User: The target is an NAD(P)H-dependent oxidoreductase from Alloscardovia: MTKILMVVGSQRRNGFNDQLAHTIAQRIGDRAEVSFLDYSELPLINQDIEFPTPDSVSALRKAFSDADGVWFVTPVYNGSFSPQAKNIIDWVSRAPELGGDRTSALSFGTKATFSSASGHHESGQAMLSNLAGVAEFTGMDVLKDNMFHHELTSEWATNEVVLSEEELTALDEQIVAFLNKIA

The starting design is a 90-residue minibinder: SERIELLKEMIEIVTDELGALAKKKFRAAFAIEDIEEEAKKKGEELDEESEKEIEELAEEIEVVSEEIAELDAQLTELEAELSEAEAEEN

Co-folded model of the target and the binder:
Amino acid sequence: MTKILMVVGSQRRNGFNDQLAHTIAQRIGDRAEVSFLDYSELPLINQDIEFPTPDSVSALRKAFSDADGVWFVTPVYNGSFSPQAKNIIDWVSRAPELGGDRTSALSFGTKATFSSASGHHESGQAMLSNLAGVAEFTGMDVLKDNMFHHELTSEWATNEVVLSEEELTALDEQIVAFLNKIA
Amino acid sequence: SERIELLKEMIEIVTDELGALAKKKFRAAFAIEDIEEEAKKKGEELDEESEKEIEELAEEIEVVSEEIAELDAQLTELEAELSEAEAEEN
């Protein structure tokens, strides 16, 4: 069974990007096994603590190694992706063994795609493009076509993410493209 | 050009293979650590079946490491050829 790892770039419970990520998982349905990354114990990247490898870093690497594809869903903070998303990428870009080459990092060759919910569509699309570029730099094999962004409007009052039928169709295009990429 | 596009496609294929091998190597190493930690937590020595499993995983790591080294060398060569091809077209 194809395995997709969801990485939600915010730890806020039932936040907008958490809701978007669960919508993605629901629409994928039984076409893949979707799991959500738990990074609650992951420290900020720090070269002084890389070795011996912290348990939370080993768990992060295990989650990436078990996945056929990784789907990042992150808010836009100050025109950019979240510090949580960056920290995860930074850790998986490090070689798991002292003196290892970049090709030994779990980011290298990992197939990934990205989505976001935020208050401005244009800045959200710019953030997704930048995040895909950062991931590519670490060696990830990214799907840039159809990266879905949801512009938050009434959700600020309701705290409930609702996608239109047009948006669900666009999201379904990213899902199909990603499933094809990781098959 | 056709040569540049072919080189890019070959680099993509080798990159994907290296990624898969890195995951395979990491999972084998993780499995060995898991077996050893489980025995330590129970205060038990490794039984014969566990020792055989660790030996098989260690052998897998050696084989995959050799494959990674071969593909790393191939990737380096392809990247150099691509750089040369791109310079010739400018």

How does it sit?

Expert: Its first helix makes most of the contacts. Phe26 nestles among the target's Arg61, Lys62, Pro96 and Leu106, Lys23 and Arg27 reach the backbone around target Ser65, and Thr15 and Leu18 rest against target Phe108. From the second helix, Asp72 and Glu79 meet the target's Thr103 and Arg102. All structures and binding effects here are predictions from modelled interfaces, with nothing measured.

User: What does F26E do in the first trial?

Expert: It gives a large predicted loss, with no reliable placement of the binder. Phe26 lies against target Pro96, Leu106 and the stems of Arg61 and Lys62. A carboxylate probably suits this greasy pocket poorly, despite the positive charges nearby.

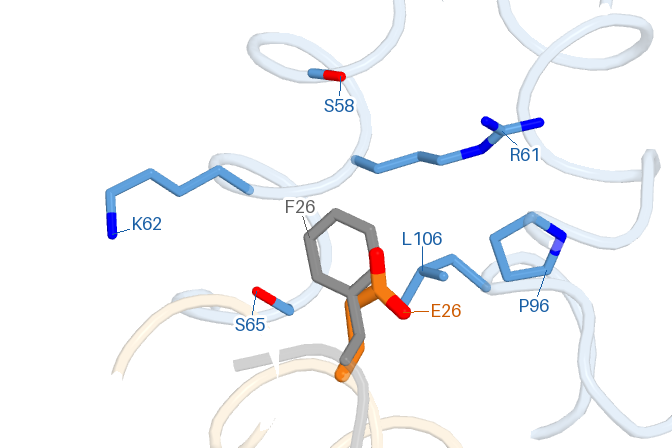
F26E beside target Arg61, Lys62, Pro96 and Leu106, with the old side chain gray, the new one orange and target residues blue. In every panel, a dashed line is a polar contact in that particular model; the text goes by what most predictions agree on, which may be fewer bonds.

User: And T15Q+L18M+R27M+E79N?

Expert: That comes out far behind in the prediction. The edits alter the binder residues touching target Phe108, and remove the groups bonding to Ser65's backbone and pairing with Arg102. With no dependable structure, their effects cannot be separated.

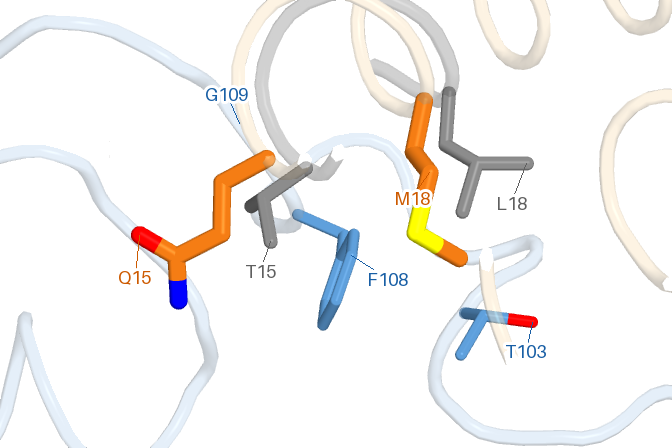
L18M and T15Q near target Thr103, Phe108 and Gly109.

User: What about F26L+F30R+E79N?

Expert: Another large predicted loss, and the binder's position is uncertain. Both replaced rings lean on target Lys62, whose charge might repel the new Arg30. Asn79 also cannot keep the salt bridge to target Arg102.

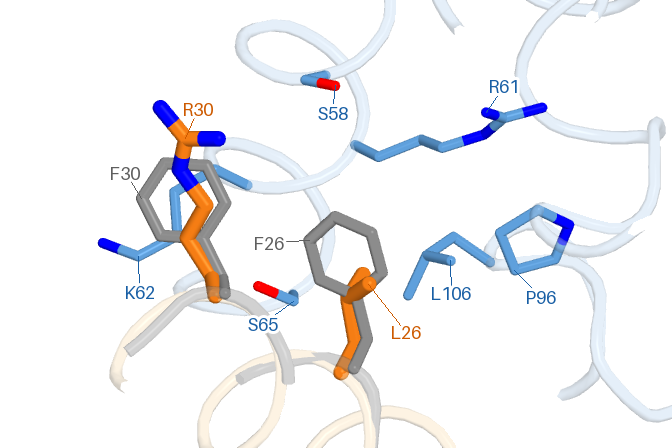
F26L and F30R, overlaid on the earlier design's pose, near target Arg61, Lys62 and Leu106.

User: How does K23E fare?

Expert: It falls far behind in the prediction, with no trustworthy arrangement. Lys23 lies along target Ser65 and hydrogen-bonds to the backbone of Ala67. Glutamate cannot donate that bond, and may be repelled by the target's Asp66 and Asp68.

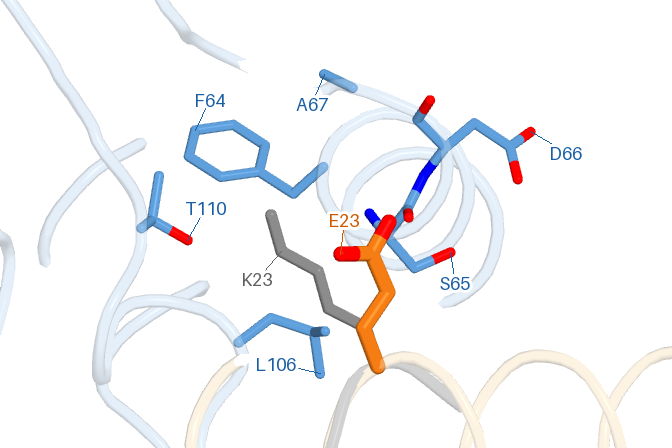
K23E, overlaid on the earlier design's pose, near target Ser65, Asp66 and Ala67.

User: What if the only edit is F26L?

Expert: The predicted loss is large, and the binder again lacks a settled position. Leucine is hydrophobic too, so the pocket around target Pro96 and Leu106 seems to need the size or flat face of a ring.

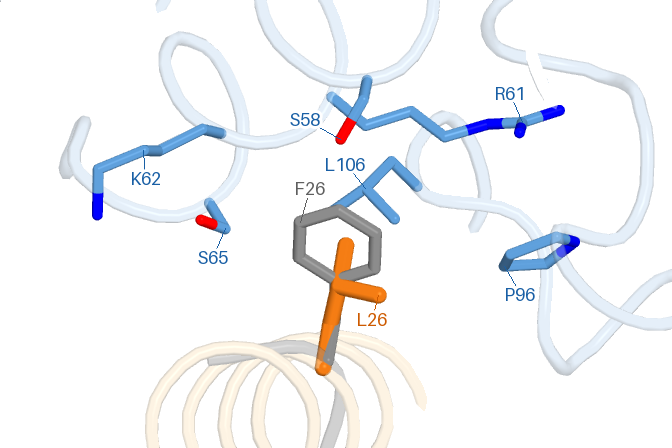
F26L among target Arg61, Lys62, Pro96 and Leu106.

User: And E12N+G19M+F26L+D72T?

Expert: This trial also lands far behind in the prediction, without a credible complex. It removes acids near the target's Asp141 and Asp101 and adds bulk near Phe108. F26L alone already costs heavily, so little can be learned about the other edits.

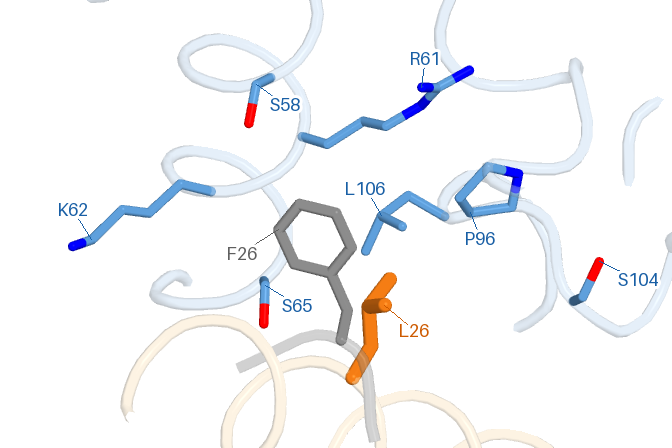
F26L with target Arg61, Lys62, Ser104 and Leu106.

User: What does E37K do?

Expert: It brings a large predicted gain and becomes the parent. Glu37, further along the first helix, has no lasting target contact, whereas Lys37 forms a salt bridge with target Asp55. Reversing the charge appears to extend the interface to an unused acid.

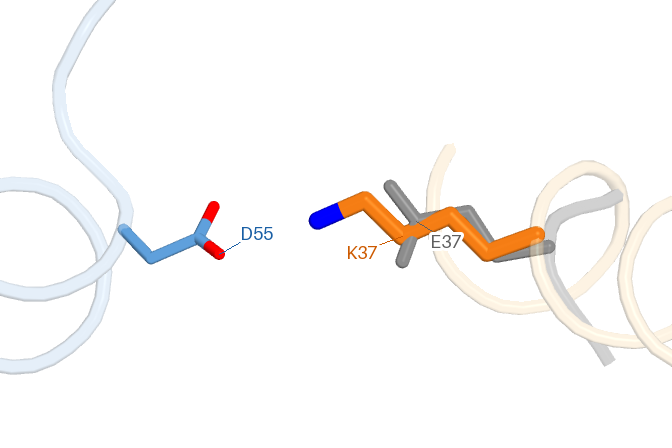
E37K and target Asp55.

User: How about A22K+K23L+F30R on that parent?

Expert: The prediction puts it far behind, with no reliable placement. Leu23 cannot bond to target Ala67, Arg30 replaces the ring against target Lys62, and Lys22 adds a long, charged chain beside target Ser104. Any of these could contribute.

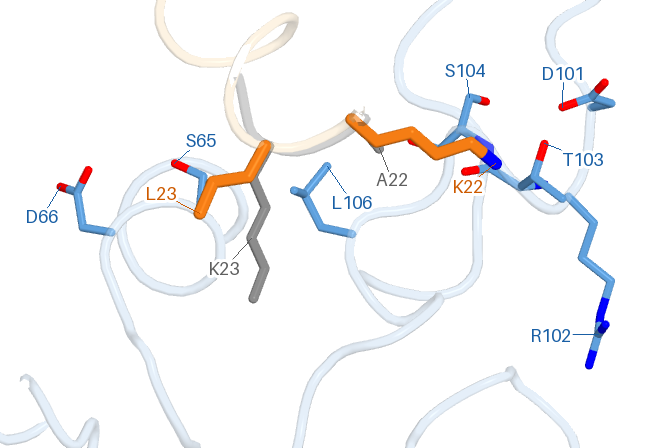
K23L and A22K, overlaid on the earlier design's pose, near target Ser65, Thr103 and Ser104.

User: And E12F+R27Y+E33D+D72N?

Expert: A predicted loss. Tyr27 keeps the bond to target Ser65's backbone and adds bonds to Asp66, while Asn72 hydrogen-bonds to target Asp101 instead of facing it with a like charge. Phe12 only grazes target Asp141, and Asp33 has no steady partner. Phe26 slips off target Pro96, which may matter, but the contacts do not clearly explain the result.

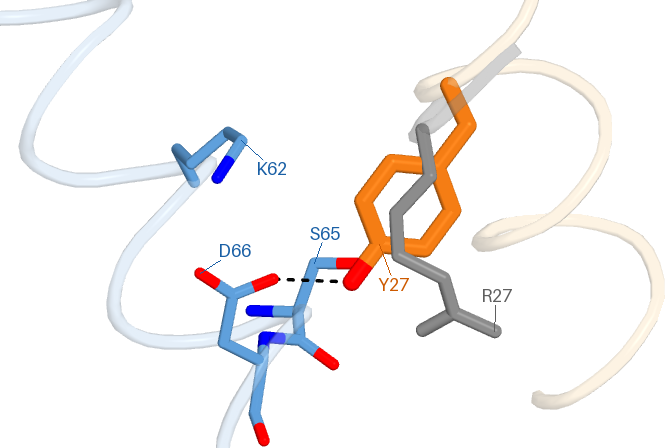
R27Y beside target Lys62, Ser65 and Asp66.

User: What about D16E+K23F+F26M+D72E?

Expert: It comes out far behind in the prediction, leaving the binding arrangement unresolved. The acids merely lengthen, still negative near target Asp141 and Asp101. Likelier causes are losing Lys23's amine and Phe26's ring, since single edits at both positions are costly.

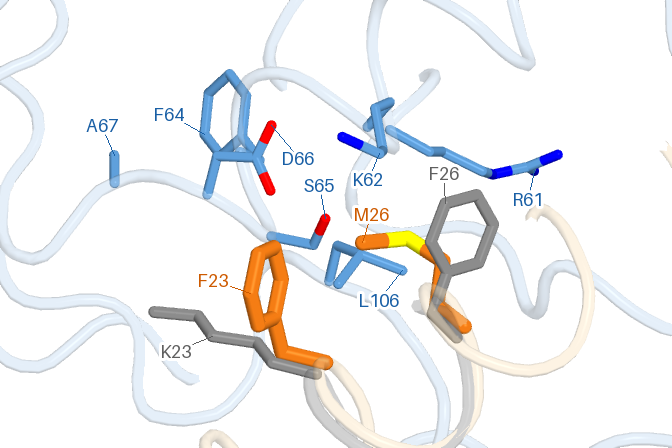
F26M and K23F, overlaid on the earlier design's pose, near target Arg61, Lys62, Ser65 and Ala67.

User: How does A22Q fare?

Expert: It comes out ahead in the prediction and is the new parent. Ala22 simply rests against target Ser104. Gln22 keeps that contact and hydrogen-bonds to target Asp101 and Thr103, while the binder's Asp72 withdraws from both. A neutral amide plausibly suits this polar, acidic patch.

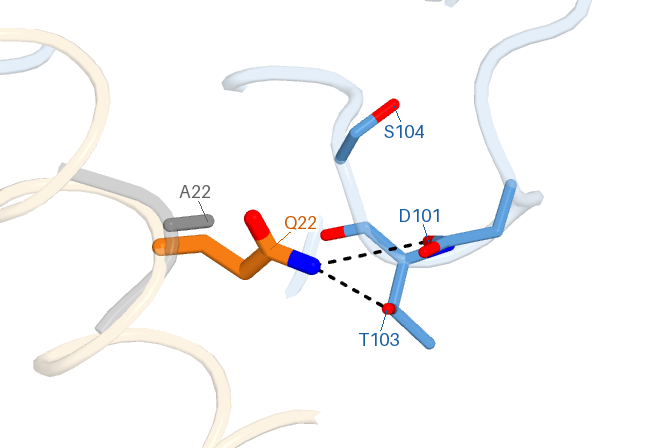
A22Q with target Asp101, Thr103 and Ser104.

User: And K23R+R27Q+K37I+L75E?

Expert: The result is a large predicted loss, with no dependable structure. Ile37 cannot pair with target Asp55, and Glu75 puts a charge where leucine touches target Phe108. Arg23 and Gln27 could still donate hydrogen bonds around target Ser65, but their individual effects are unknown.

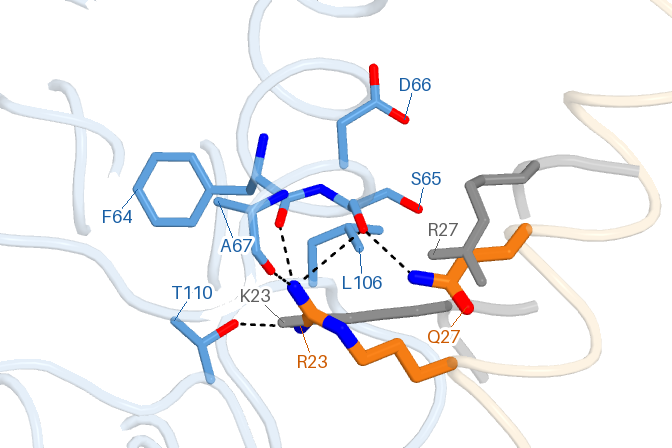
K23R and R27Q near target Ser65, Asp66 and Ala67.

User: What does G19W+F26Y+A29K do?

Expert: It yields a predicted gain, and all three edits carry forward. Gly19 hardly reaches the target, but Trp19 spreads over its Asp68, Gly109, Thr110 and Lys111, hydrogen-bonding to Thr110. Tyr26 keeps a ring in the pocket and adds a bond to target Ser58's backbone. Lys29 pairs with target Glu97, where alanine had no steady contact.

Together these apparently outweigh losing the links from Asp16 to target Lys111 and from Gln22 to target Asp101, though no single edit can take the credit.

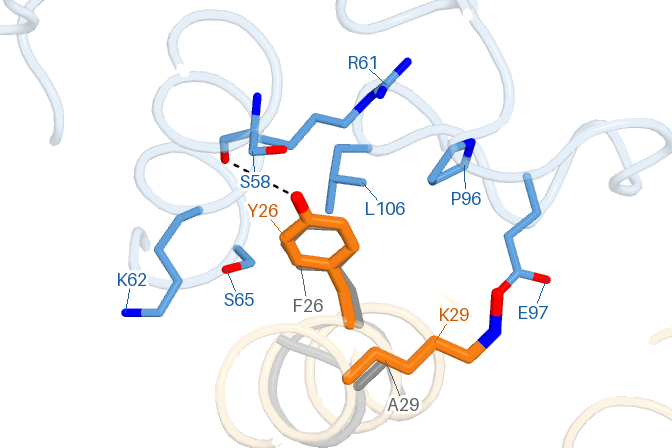
F26Y and A29K with target Ser58, Arg61, Pro96 and Glu97.

User: And M10K?

Expert: The prediction is essentially unchanged, so the parent stays. Neither methionine nor lysine makes lasting target contact from this first-helix position, which probably explains the indifference.

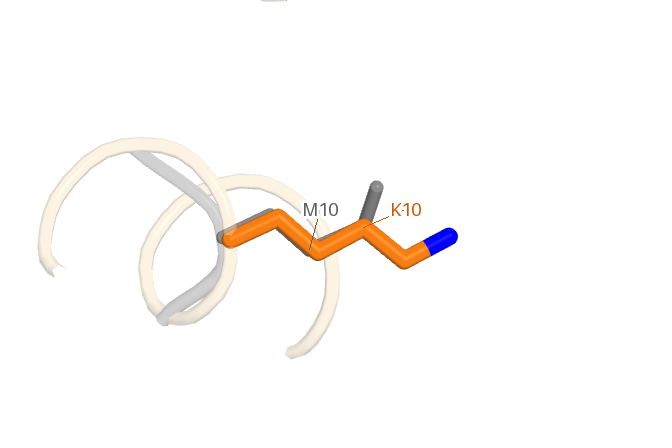
M10K, with no target residue close enough to be drawn.

User: How about Q22M+R27F+K37L?

Expert: That trails far behind in the prediction, and its placement is uncertain. These nonpolar side chains cannot reproduce the parent's hydrogen bonds to target Thr103 and Ser65 or its salt bridge to Asp55. Their combined removal is a plausible cause.

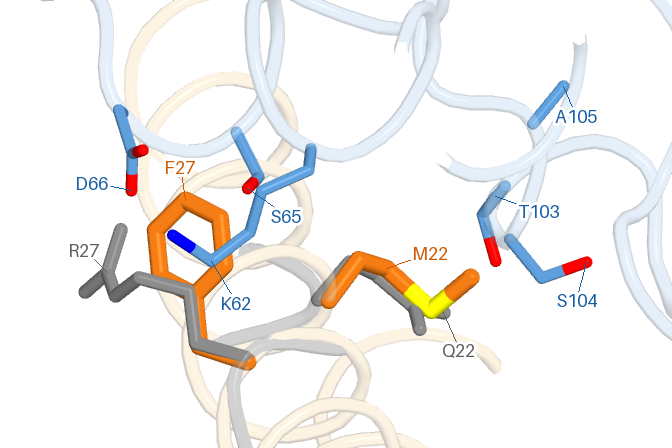
Q22M and R27F, overlaid on the earlier design's pose, near target Ser65, Thr103 and Ser104.

User: What about E12A+T15I+E33R+K40E?

Expert: This set comes out ahead in the prediction and becomes the parent. Ala12 removes a negative charge near target Asp141. Ile15 offers target Phe108 a greasier partner than threonine, although Leu18 loses touch with that ring. Arg33, replacing an unengaged glutamate, pairs with target Asp55, while position 40 has no steady contact before or after. Better charge matching and packing could both contribute.

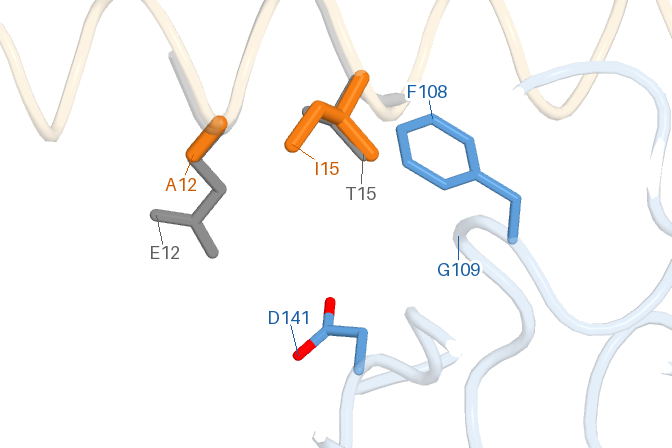
T15I and E12A near target Phe108, Gly109 and Asp141.

User: And Q22K+Y26I+K29Q+E79H?

Expert: A large predicted loss. Ile26 loses tyrosine's contacts with target Ser58, Lys62 and Leu106. Lys22 bonds to target Thr103's backbone but no longer its side chain, Gln29 trades the salt bridge with target Glu97 for a hydrogen bond, and His79 lets go of target Arg102. New salt bridges from Lys23, Lys25 and Arg27 apparently fail to compensate.

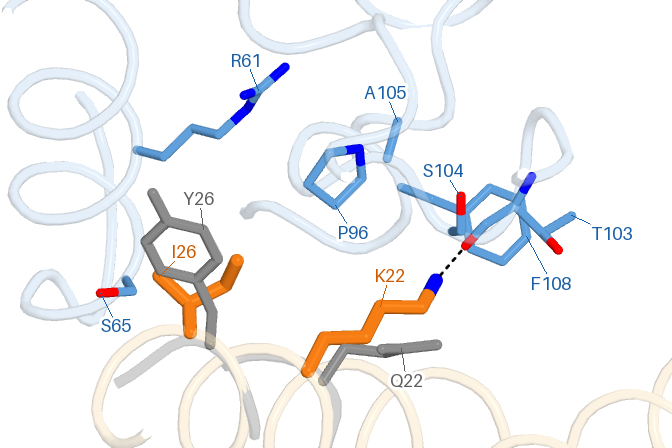
Y26I and Q22K near target Arg61, Pro96, Thr103 and Ser104.

User: How does K23S+Y26E+D72R fare?

Expert: It comes out far behind in the prediction, with no convincing complex. Ser23 is probably too short to reach target Ala67, and Glu26 repeats an earlier costly replacement of the ring. Any benefit of a positive Arg72 near target Asp101 stays hidden.

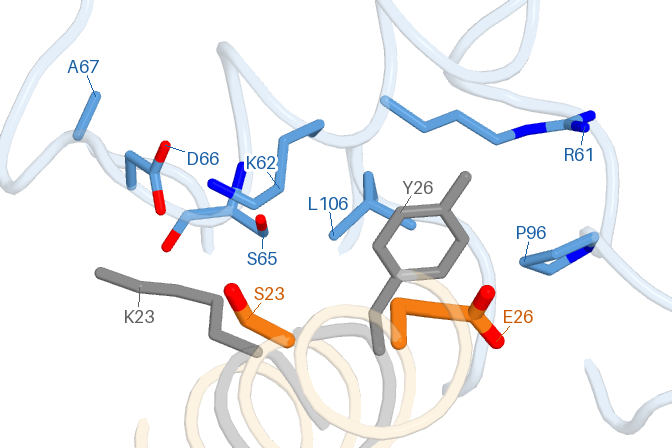
Y26E and K23S, overlaid on the earlier design's pose, near target Arg61, Lys62, Ala67 and Leu106.

User: Which design is best overall, and what does this target want?

Expert: The best carries E12A+T15I+G19W+A22Q+F26Y+A29K+E33R+E37K+K40E. It comes out far ahead of the start in the prediction, with a confidently modelled interface.

Its sequence is: SERIELLKEMIAIVIDELWALQKKKYRAKFAIRDIEKEAEKKGEELDEESEKEIEELAEEIEVVSEEIAELDAQLTELEAELSEAEAEEN

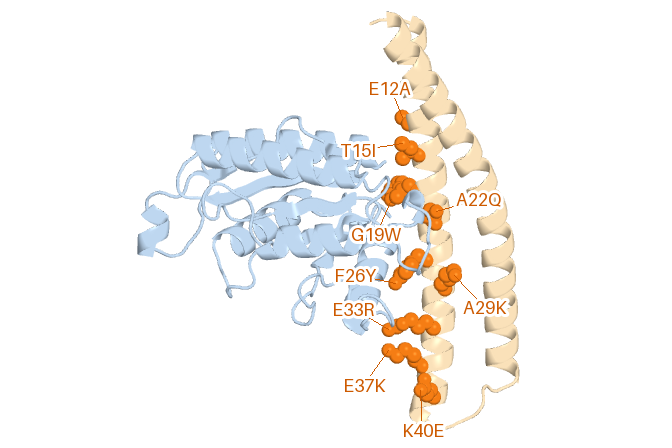
The final complex, with the target pale blue, the binder pale orange and side chains that differ from the start as orange spheres.

The predictions favor an aromatic ring at binder position 26, Phe or Tyr, in the pocket formed by target Arg61, Lys62, Pro96 and Leu106. They also favor Lys23 reaching the backbone of target Ala67, Gln22 bonding to target Thr103, and Lys37 pairing with target Asp55. Single edits support each of these positions.

Support from combined edits points to further positive side chains at 29 and 33, facing target Glu97 and Asp55, tryptophan at 19 over target Thr110, isoleucine at 15 against target Phe108, and no acid at 12 near target Asp141. The binder's Arg27, Phe30, Leu75 and Glu79 look worth keeping, though none is changed on its own.

The predictions argue most clearly against replacing the ring at 26 with an aliphatic or acidic side chain, or putting an acid at 23. Trading the polar contacts at 22, 27 and 37 for nonpolar side chains also fares poorly as a group.